# Fitting an antibody to the acidic face of XisI

How do you grip a surface where charged groups sit right beside greasy ones? That is the problem posed by this site on the XisI protein from Gammaproteobacteria. Its carboxylates need polar partners to replace the water they lose on burial, while its hydrophobic side chains need a close nonpolar fit.

Here is the target: MQHIEQYLMSCRELTAFCSQNGWIDKDTLCYEILEENDHHVIAFVQFDEIIMEGSGRIAGRIPCQGRLCLTLDRFGQVSRAELL

And here is our starting antibody Fv: VH: EVQLLESGGGLVQPGGSLRLSCAASGFTFSSHAMSWVRQAPGKGLEWVSSISPSGSSTYYADSVKGRFTISRDNSKNTLYLQMNSLRAEDTAVYYCARRPSSSVGSNRGRPVWGQGTTVTVSS VL: QAVLTQPASLSASPGASASLTCTLRSGISVGDYIMYWYQQKPGSPPQYLLRYYSDSAKQQGSGVPSRFSGSKDASANAGILLISGLQSEDEADYYCMIRQSIVLVFGGGTKLTVL

Modelled complex:
């Protein structure tokens, strides 16, 4: 489970769930496993997108969510992610 | 076992202040977002406030914004709610809640609530 | 515009089934959320019943009878709590909940009467 969280913390695919091309607030990142076997994990992921003004102030926060298919290697480590 | 224990409720006059605490045990507190949920007598459940795992992001219901402050001390495994400028409509049982963070099919990741602490705002 | 809408009350006979709905507002889809359900009896705190995302991704709360089950009706944009074989002790208030990031969103609750 911790290898899933570690992968998600650096995962580029999360940006596809943002609606306004904002920053991903990693402190709000959480997930739940929807499906799991020896070959993949389907993760339901939620986080906030931070929208910045040109001044550098936060203009808003948008809740984002989506599903990822995380492919596991033979050691159970995540080797890639695919959007669902 | 995962436990949440709220305290700090009581009787207070309108305009007064109270600080609620929620002592957490049996899990890695600093890894979980936390929430306060309240229920006024005879009414439904109302989300009050949430805080991110590190404490860097806080959210408030419109009804309490500007009057309540959520905080956490991860070294003490404790969640707080500072309630200022209390009104009669803030009278409720206040619950501490942990966000699930693992497999949906797993008992380990289930939602966890405390038993609540009662706040009464009355003259 | 409430995010989650539940009917205020529902009545059903012992031994029958009750279908409690929790409808999401337009602009968000029930298919995108894990639906959580709580039961509350008078004088007691709410108790977690179950959560449902799909038939392959659901969880029954500890000690919750199997006659309680979750589902979704995509055409109605609603989560559903089904209680089969109704017993008198099922008379309670029932709340649905979803999460939007770290924010919790509750329905207004349905009072189920068993007569």
């Amino acid at each position: 489970m911790q290898h899933i969280e570690q992968y998600l913390m650096s995962c580029r695919e999360l940006t596809a769930f943002c609606s306004q091309n904002g920053w991903i607030d990693k402190d709000t990142l959480c997930y739940e496993i929807l499906e799991e076997n020896d070959h993949h994990v389907i993760a339901f992921v939620q986080f906030d997108e931070i929208i910045m003004e040109g001044s550098g102030r936060i203009a808003g926060r948008i809740p984002c969510q989506g599903r990822l298919c995380l492919t596991l290697d033979r050691f159970g480590q995540v080797s890639r992610a695919e959007l669902l | 076992e995962v436990q949440l224990l709220e305290s700090g409720g009581g009787l207070v006059q309108p305009g007064g202040s109270l600080r609620l605490s929620c002592a957490a045990s049996g899990f890695t507190f600093s890894s979980h977002a936390m929430s306060w949920v309240r229920q006024a007598p005879g009414k439904g459940l109302e989300w009050v406030s949430s805080i991110s795992p590190s404490g860097s992001s806080t959210y408030y219901a419109d009804s309490v914004k500007g009057r309540f402050t959520i905080s956490r001390d991860n070294s003490k495994n404790t969640l707080y709610l500072q309630m200022n400028s209390l009104r009669a409509e803030d009278t409720a049982v206040y619950y501490c809640a942990r966000r699930p963070s693992s497999s949906v099919g797993s008992n380990r990741g289930r939602p966890v609530w405390g038993q609540g602490t009662t706040v009464t705002v009355s003259s | 515009q409430a995010v989650l809408t539940q009917p205020a009350s529902l009545s059903a006979s012992p031994g029958a089934s009750a279908s409690l709905t929790c409808t999401l507002r337009s602009g968000i889809s029930v298919g995108d959320y894990i639906m959580y359900w709580y039961q509350q009896k008078p004088g007691s705190p709410p108790q977690y019943l179950l959560r449902y995302y799909s038939d392959s991704a659901k969880q029954q709360g500890s000690g919750v009878p199997s006659r309680f089950s979750g589902s979704k009706d995509a055409s109605a944009n609603a989560g559903i709590l089904l209680i089969s074989g109704l017993q008198s002790e099922d008379e309670a208030d029932y709340y649905c909940m979803i999460r939007q990031s770290i924010v919790l969103v509750f329905g207004g609750g349905t009072k189920l009467t068993v007569l």

Every structure and binding effect we discuss is computed, and none is measured. H: marks the antibody's heavy chain and L: its light chain, while target residues have no prefix. Numbering is sequential along each chain.

At the start, serines in CDR-H2 surround D27, and CDR-H3 lies along the strand from C30 to I33. The light chain offers arginines to E32, covers L34 and F44, and reaches Q46, D48 and P63 with CDR-L3. We build each mutant from the best design so far, the reference, and compare it with that design.

## H:S54H and L:R99E

We begin with H:S54H and L:R99E, a pair predicted to be neutral. The histidine keeps the serine's hydrogen bonds to D27. The glutamate gives up the arginine's salt bridge to E32 and holds Q46 only through its backbone, while L:Y36 and H:V104 also lose contacts. That salt bridge seems dispensable, but we keep the starting design.

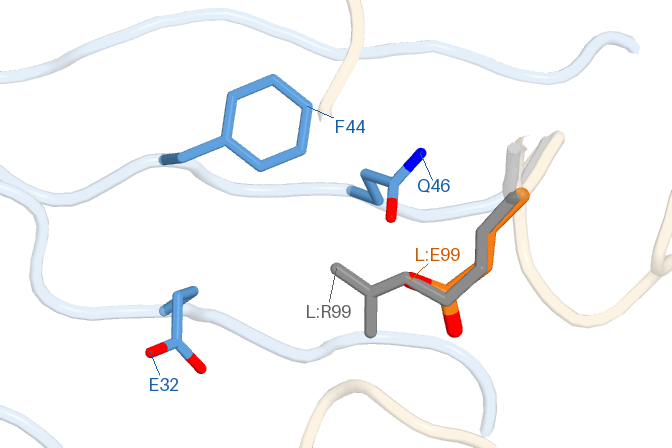
L:R99E is shown with the old side chain in gray, the new one in orange, and target residues E32, F44 and Q46 in blue. In every panel, a dashed line is a polar contact in that particular model; the text follows the consensus of the predictions, so the two can differ.

## L:Y53E and L:S101Y

With L:Y53E and L:S101Y, predicted affinity falls sharply. In the reference, L:Y53 lies against L34, F44 and R67, and L:S101 hydrogen-bonds to D48. The mutant cannot be placed reliably on the target, so we have no new contacts to inspect. Lost aromatic packing or crowding near D48 could be responsible.

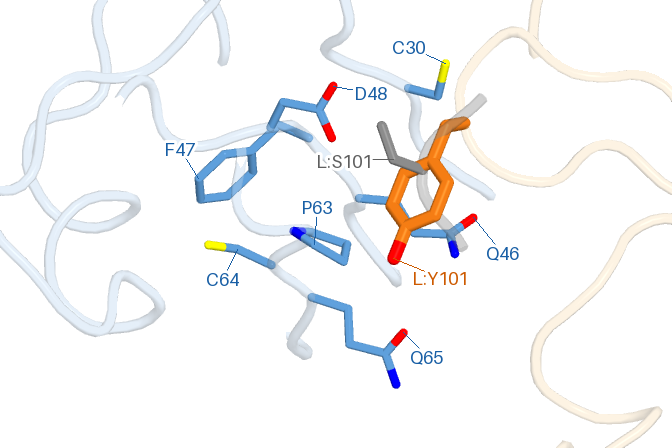
L:S101Y is shown with target residues Q46, F47, D48 and P63.

## H:S102M

The single edit H:S102M leaves predicted affinity about where it is. The serine only grazes the strand from Y31 to I33, whereas methionine settles against Y31. Meanwhile H:V104 loses its contact with E32 and its backbone pairing with I33. Gain and loss may cancel, and the edit is not kept.

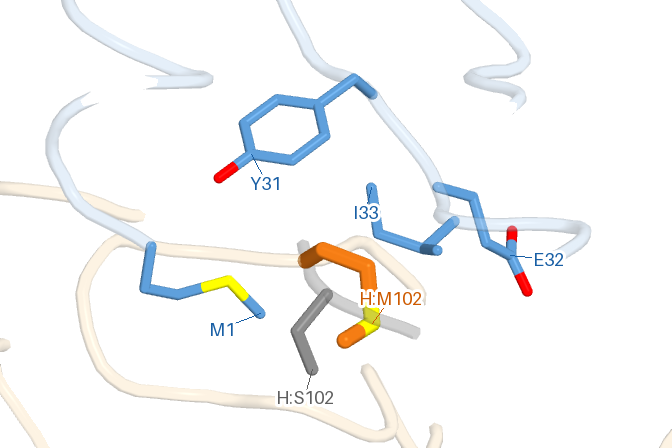
H:S102M appears beside target residues Y31, E32 and I33.

## H:S52L and L:S101N

The mutant carrying H:S52L and L:S101N is predicted to bind far more weakly. The original serines hydrogen-bond to D27 and D48, respectively. Leucine has no hydroxyl to offer, and asparagine needs more room than serine. Those are only possible explanations, since no trustworthy model of this complex emerges.

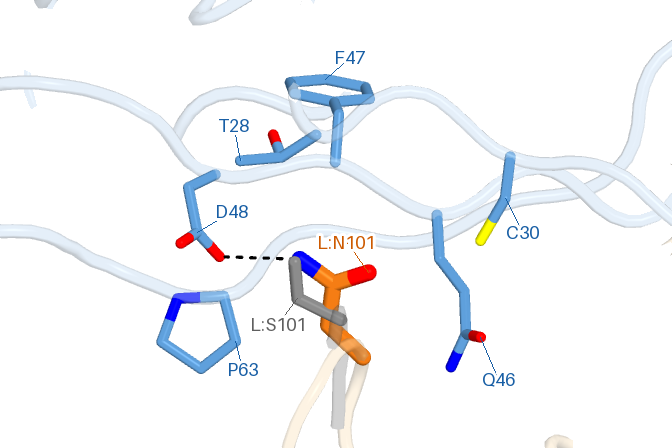
L:S101N is drawn with target residues T28, Q46, F47 and D48.

## L:R99H

Now take L:R99H, which is predicted to be beneficial. Histidine keeps the backbone hydrogen bond to Q46 but drops the arginine's other contacts, including the salt bridge to E32. Notice what the neighbors do: H:R99 now pairs with E32, H:Y59 reaches T28, and L:S101 meets F47.

Perhaps a compact, largely uncharged side chain lets the heavy-chain arginine take over. The earlier glutamate, which would add negative charge near E32, brings no such handover. L:R99H enters the reference.

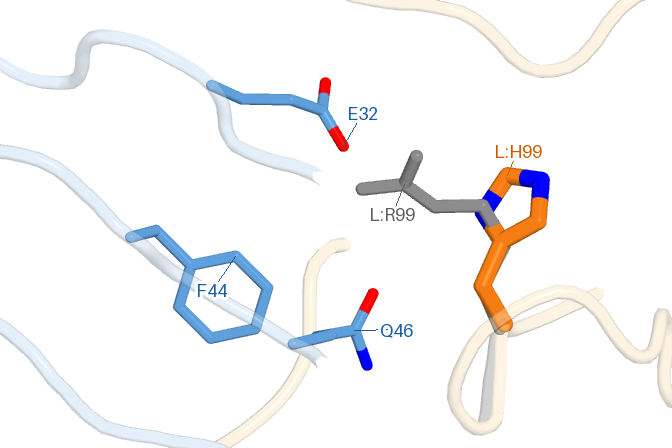
L:R99H is shown with target residues E32, F44 and Q46.

## L:S101K

L:S101K is expected to reduce affinity greatly. Lysine turns the serine's hydrogen bond with D48 into a salt bridge, but the F47 contact disappears. H:Y59 also loses its packing against T28 and D48 and its hydrogen bond to R61. The long side chain seems to disturb more than its charge can repay.

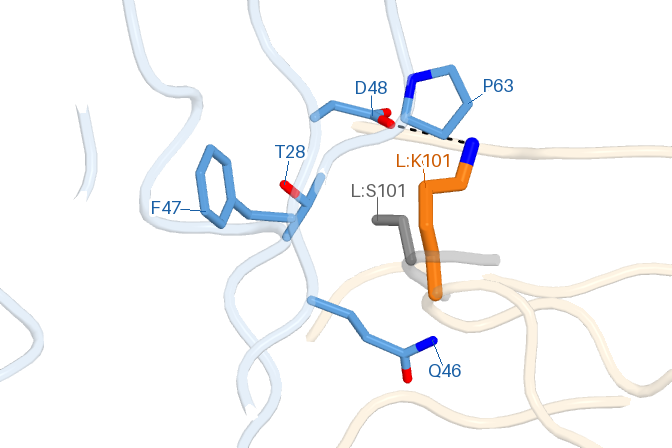
L:S101K appears among target residues T28, F47, D48 and P63.

## H:P53K and L:Q100L

Predicted affinity rises with H:P53K and L:Q100L. Where proline simply rests against D27, the lysine residue adds a backbone-to-backbone hydrogen bond there, and it bonds to the backbone of L29 too. Unlike proline, it has hydrogen-bond donors in both backbone and side chain.

Leucine keeps the glutamine's contact with P63, a nonpolar ring that plausibly suits it, and L:S101 regains contact with P63. We cannot divide the credit between the edits, and both go into the reference.

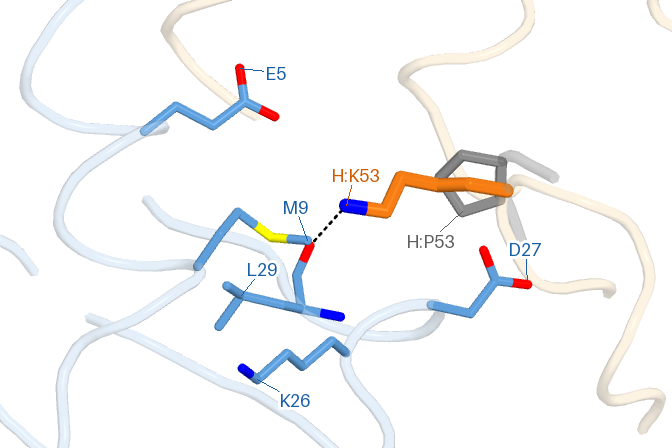
H:P53K is drawn with target residues E5, D27 and L29.

## H:S57T and L:D32L

Together, H:S57T and L:D32L are predicted to be neutral. Threonine keeps the hydrogen bond to D25 and leans against T28 and R61, though both this position and H:Y59 stop hydrogen-bonding to R61. The light-chain position merely brushes F44 and Q65, as either aspartate or leucine. It looks like an even exchange, and the reference stands.

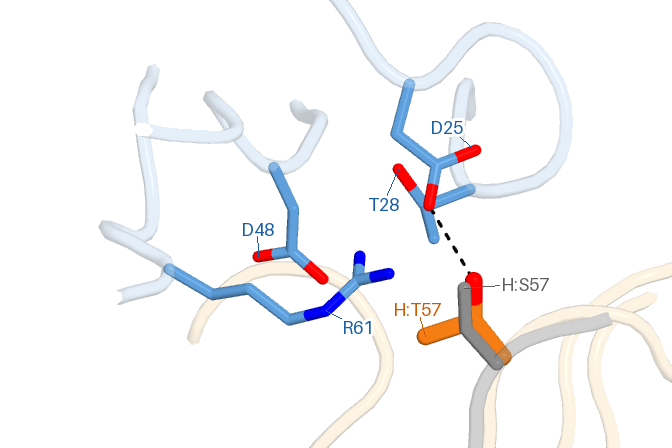
H:S57T is shown with target residues D25, T28 and R61.

## H:S57E and H:S103I

Combining H:S57E with H:S103I is predicted to be strongly deleterious. H:S57 hydrogen-bonds to both acidic D25 and basic R61. Glutamate forms a salt bridge with R61 but brings its charge close to D25, a likely source of repulsion.

The isoleucine gains contact with I33, while neighboring H:S102 loses its backbone pairing with Y31. H:Y59 also loses its bond to R61. Either edit could carry the cost.

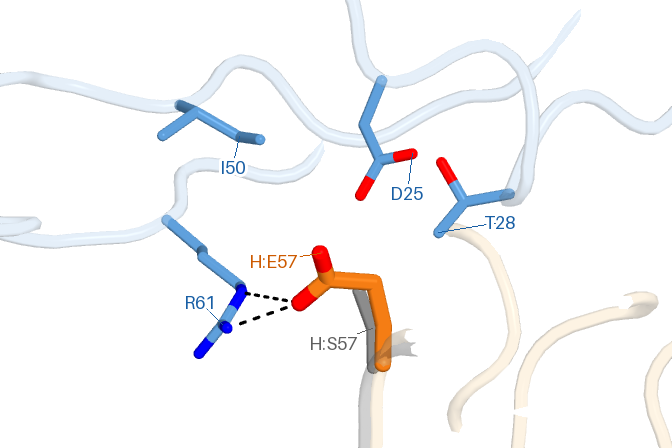
H:S57E appears with target residues D25, T28 and R61.

## L:R51G and L:S101D

For L:R51G with L:S101D, predicted affinity falls steeply. Glycine removes a framework salt bridge to E32. The aspartate finds hydrogen bonds to T28 and the backbone of D48, but it sits close to the D48 carboxylate, and L:I102 lets go of T28. Repulsion and the missing bridge may both outweigh the added contacts.

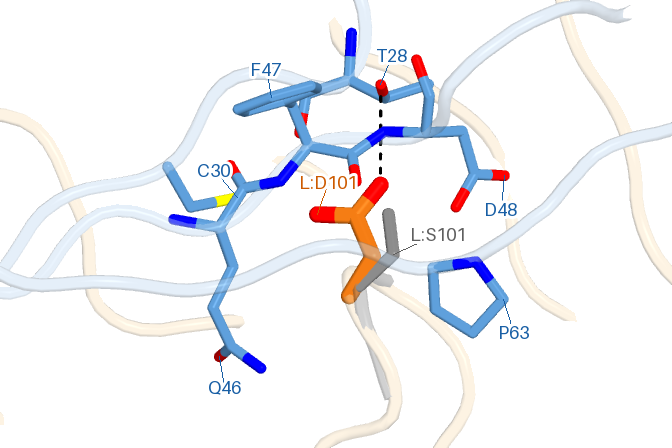
L:S101D is drawn with target residues T28, Q46, F47 and D48.

## H:S57D and L:S101H

The H:S57D and L:S101H mutant is predicted to bind much more weakly. Aspartate pairs with R61, as glutamate does, but lies near both D25 and D27, and H:K53 loses its backbone bond to D27. Histidine preserves a hydrogen bond to D48 while exchanging contact with F47 for Q46. We may be seeing repulsion at one position and a poor fit at the other.

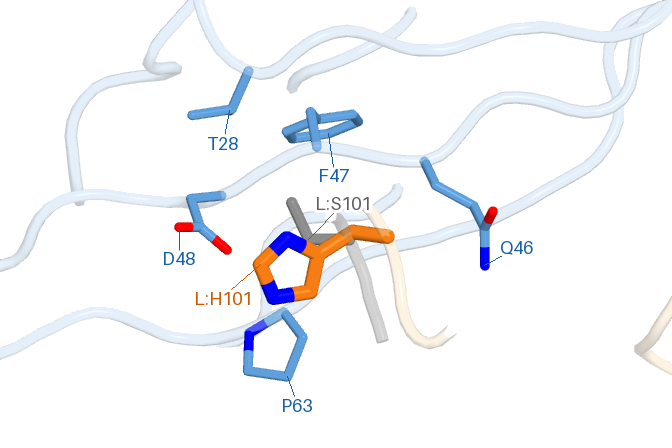
L:S101H is shown with target residues Q46, F47, D48 and P63.

## L:S101W

On its own, L:S101W is predicted to be highly deleterious. Tryptophan retains the contact with P63 but loses F47 and the hydrogen bond to D48. Farther out, H:Y59 releases R61 and H:R99 loses its bridge to E32. As with lysine, the likely lesson is that bulk here unsettles the surrounding interface.

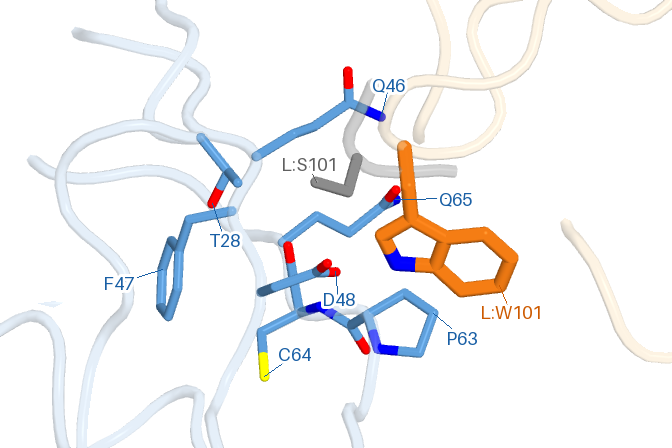
L:S101W appears among target residues F47, D48, P63 and Q65.

## H:S56R and L:R51L

H:S56R and L:R51L make little difference to predicted affinity. The first gives up a hydrogen bond to D27 and the second a salt bridge to E32, leaving only glancing contacts. The contacts do not explain why this is tolerated, although both acids have other partners. We carry neither edit forward.

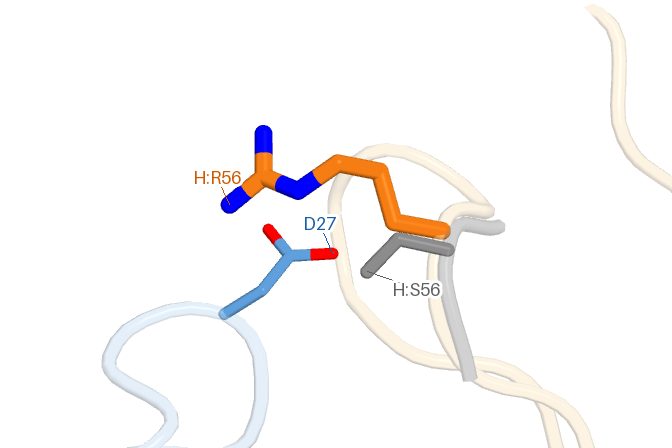
H:S56R is drawn beside target residue D27.

## H:S101N

In the heavy chain, H:S101N is predicted to be neutral. Serine hardly reaches C30 and Y31, while asparagine lies against Y31 and hydrogen-bonds to its backbone. That bond may only repay the cost of taking the amide out of water. The reference is unchanged.

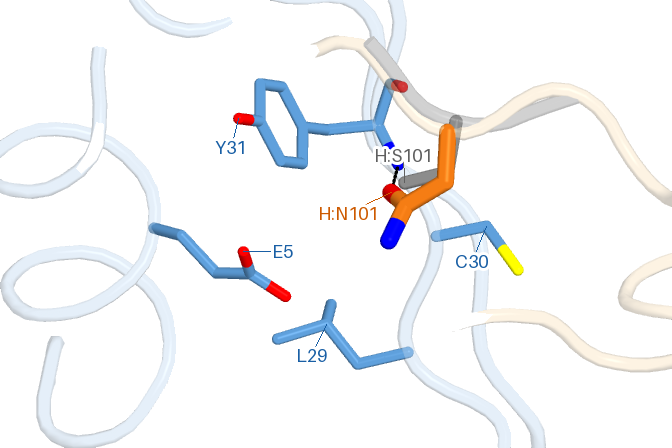
H:S101N is shown with target residues E5, C30 and Y31.

## H:S103Y and L:Y53L

Pairing H:S103Y with L:Y53L is expected to reduce affinity. The new heavy-chain tyrosine reaches I33 and hydrogen-bonds to E36, where serine does little. The light-chain leucine keeps L34 but loses F44 and R67, including the hydrogen bond to the latter. A reasonable reading is that the ring and hydroxyl of L:Y53 are worth more than the gains elsewhere.

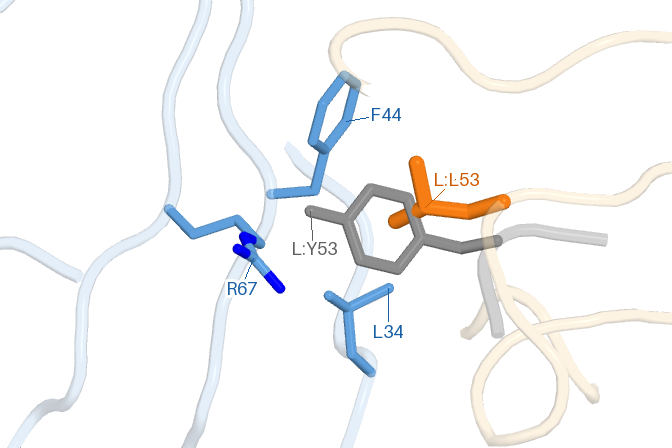
L:Y53L appears with target residues L34, F44 and R67.

## H:S56G and H:S103A

Predicted affinity falls with H:S56G and H:S103A. Glycine bonds to D27 through its backbone in place of the serine's hydroxyl, and alanine loses the faint contacts with E5 and Y31. These small changes do not readily explain the result, especially as the mutant containing H:S56R tolerates losing that hydroxyl. Altered loop flexibility is one possibility.

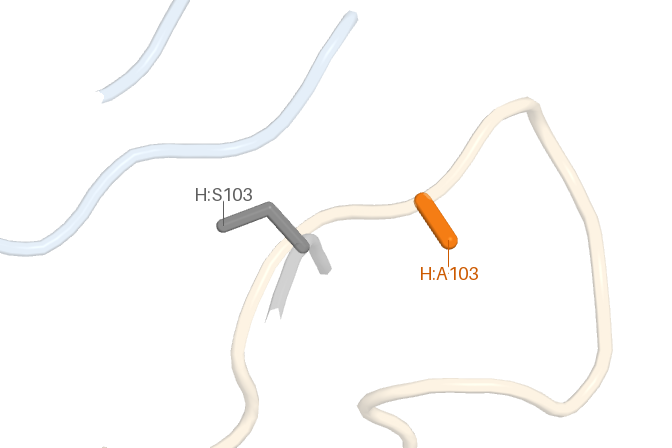
H:S103A is shown with the old binder laid onto the new pose and no target residue close enough to draw.

## H:S52G and L:S101R

With H:S52G and L:S101R, the antibody is predicted to bind more weakly. Glycine loses the serine's hydrogen bond to D27, although the backbones of H:S56 and H:S57 step in. Arginine forms a salt bridge with D48, keeps F47 and P63, and adds Q46.

However, H:K53 loses its packing against D27, L:I34 leaves F44, and L:R51 parts from E32. The local gains seem to come at the neighbors' expense, though we cannot single out either edit.

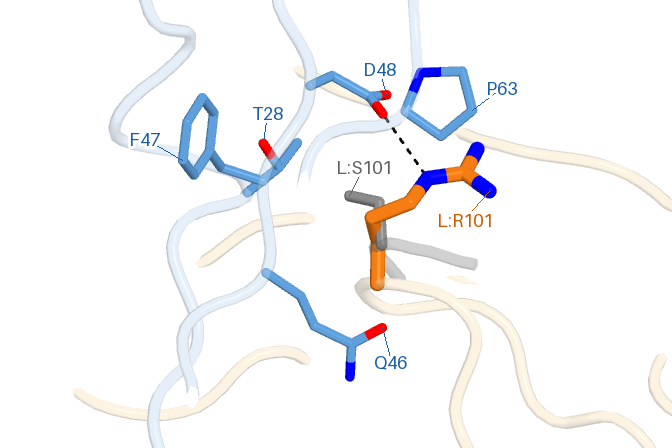
L:S101R is drawn with target residues Q46, F47, D48 and P63.

## H:S101N and H:V104I

H:S101N together with H:V104I is expected to enhance affinity. In the reference, the valine has no lasting contact with the target. Isoleucine rests against I33 and L34 and pairs its backbone with that of I33. Asparagine, replacing a scarcely engaged serine, hydrogen-bonds to Y31 and E5, and H:P100 comes against E32.

Since H:S101N alone is predicted to be neutral, the gain appears to need the isoleucine, acting by itself or with the asparagine. Its extra carbon may help seat CDR-H3 along the strand. We keep both edits.

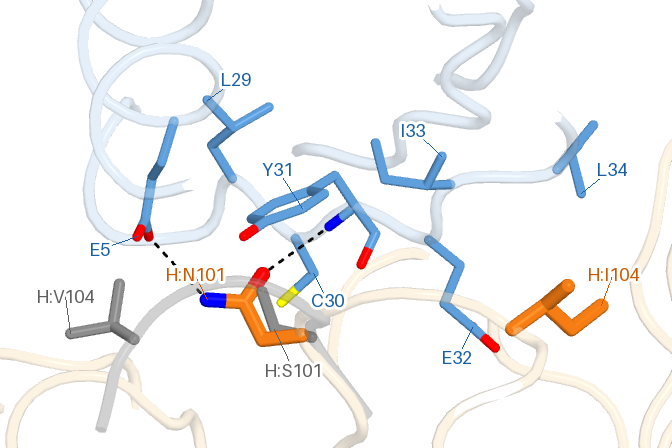
H:S101N and H:V104I are shown with target residues E5, Y31, E32, I33 and L34.

## What XisI asks of a binder

The best design overall carries H:P53K, H:S101N, H:V104I, L:R99H and L:Q100L, and it is predicted to bind far more tightly than the start.

Here is its sequence: VH: EVQLLESGGGLVQPGGSLRLSCAASGFTFSSHAMSWVRQAPGKGLEWVSSISKSGSSTYYADSVKGRFTISRDNSKNTLYLQMNSLRAEDTAVYYCARRPNSSIGSNRGRPVWGQGTTVTVSS VL: QAVLTQPASLSASPGASASLTCTLRSGISVGDYIMYWYQQKPGSPPQYLLRYYSDSAKQQGSGVPSRFSGSKDASANAGILLISGLQSEDEADYYCMIHLSIVLVFGGGTKLTVL

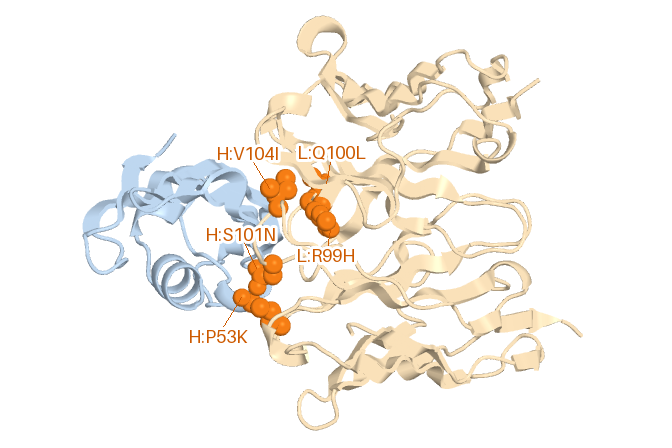
The whole final complex is shown with the target in pale blue, the binder in pale orange, and side chains that differ from the start as orange spheres.

So what do the predictions favor? Around D25, D27 and D48, they favor small, neutral hydrogen-bonding side chains, as at H:S52, H:S57 and above all L:S101, with H:Y59 spanning D48 and R61. Positive charge fits at H:K53, which reaches E5 in the final complex, and at H:R99, which pairs with E32 once the compact L:H99 is in place.

Along the strand from Y31 to L34, they favor backbone hydrogen bonds from CDR-H3, supported by an amide at H:N101 and a branched hydrophobe at H:I104. An aromatic L:Y53 covers L34, F44 and R67, and a nonpolar L:L100 suits P63. Several of these preferences rest on paired edits, so we should hold them loosely.

The predictions argue against enlarging L:S101, placing acids beside D25, D27 or D48, and buying a new salt bridge at the price of the contacts around it.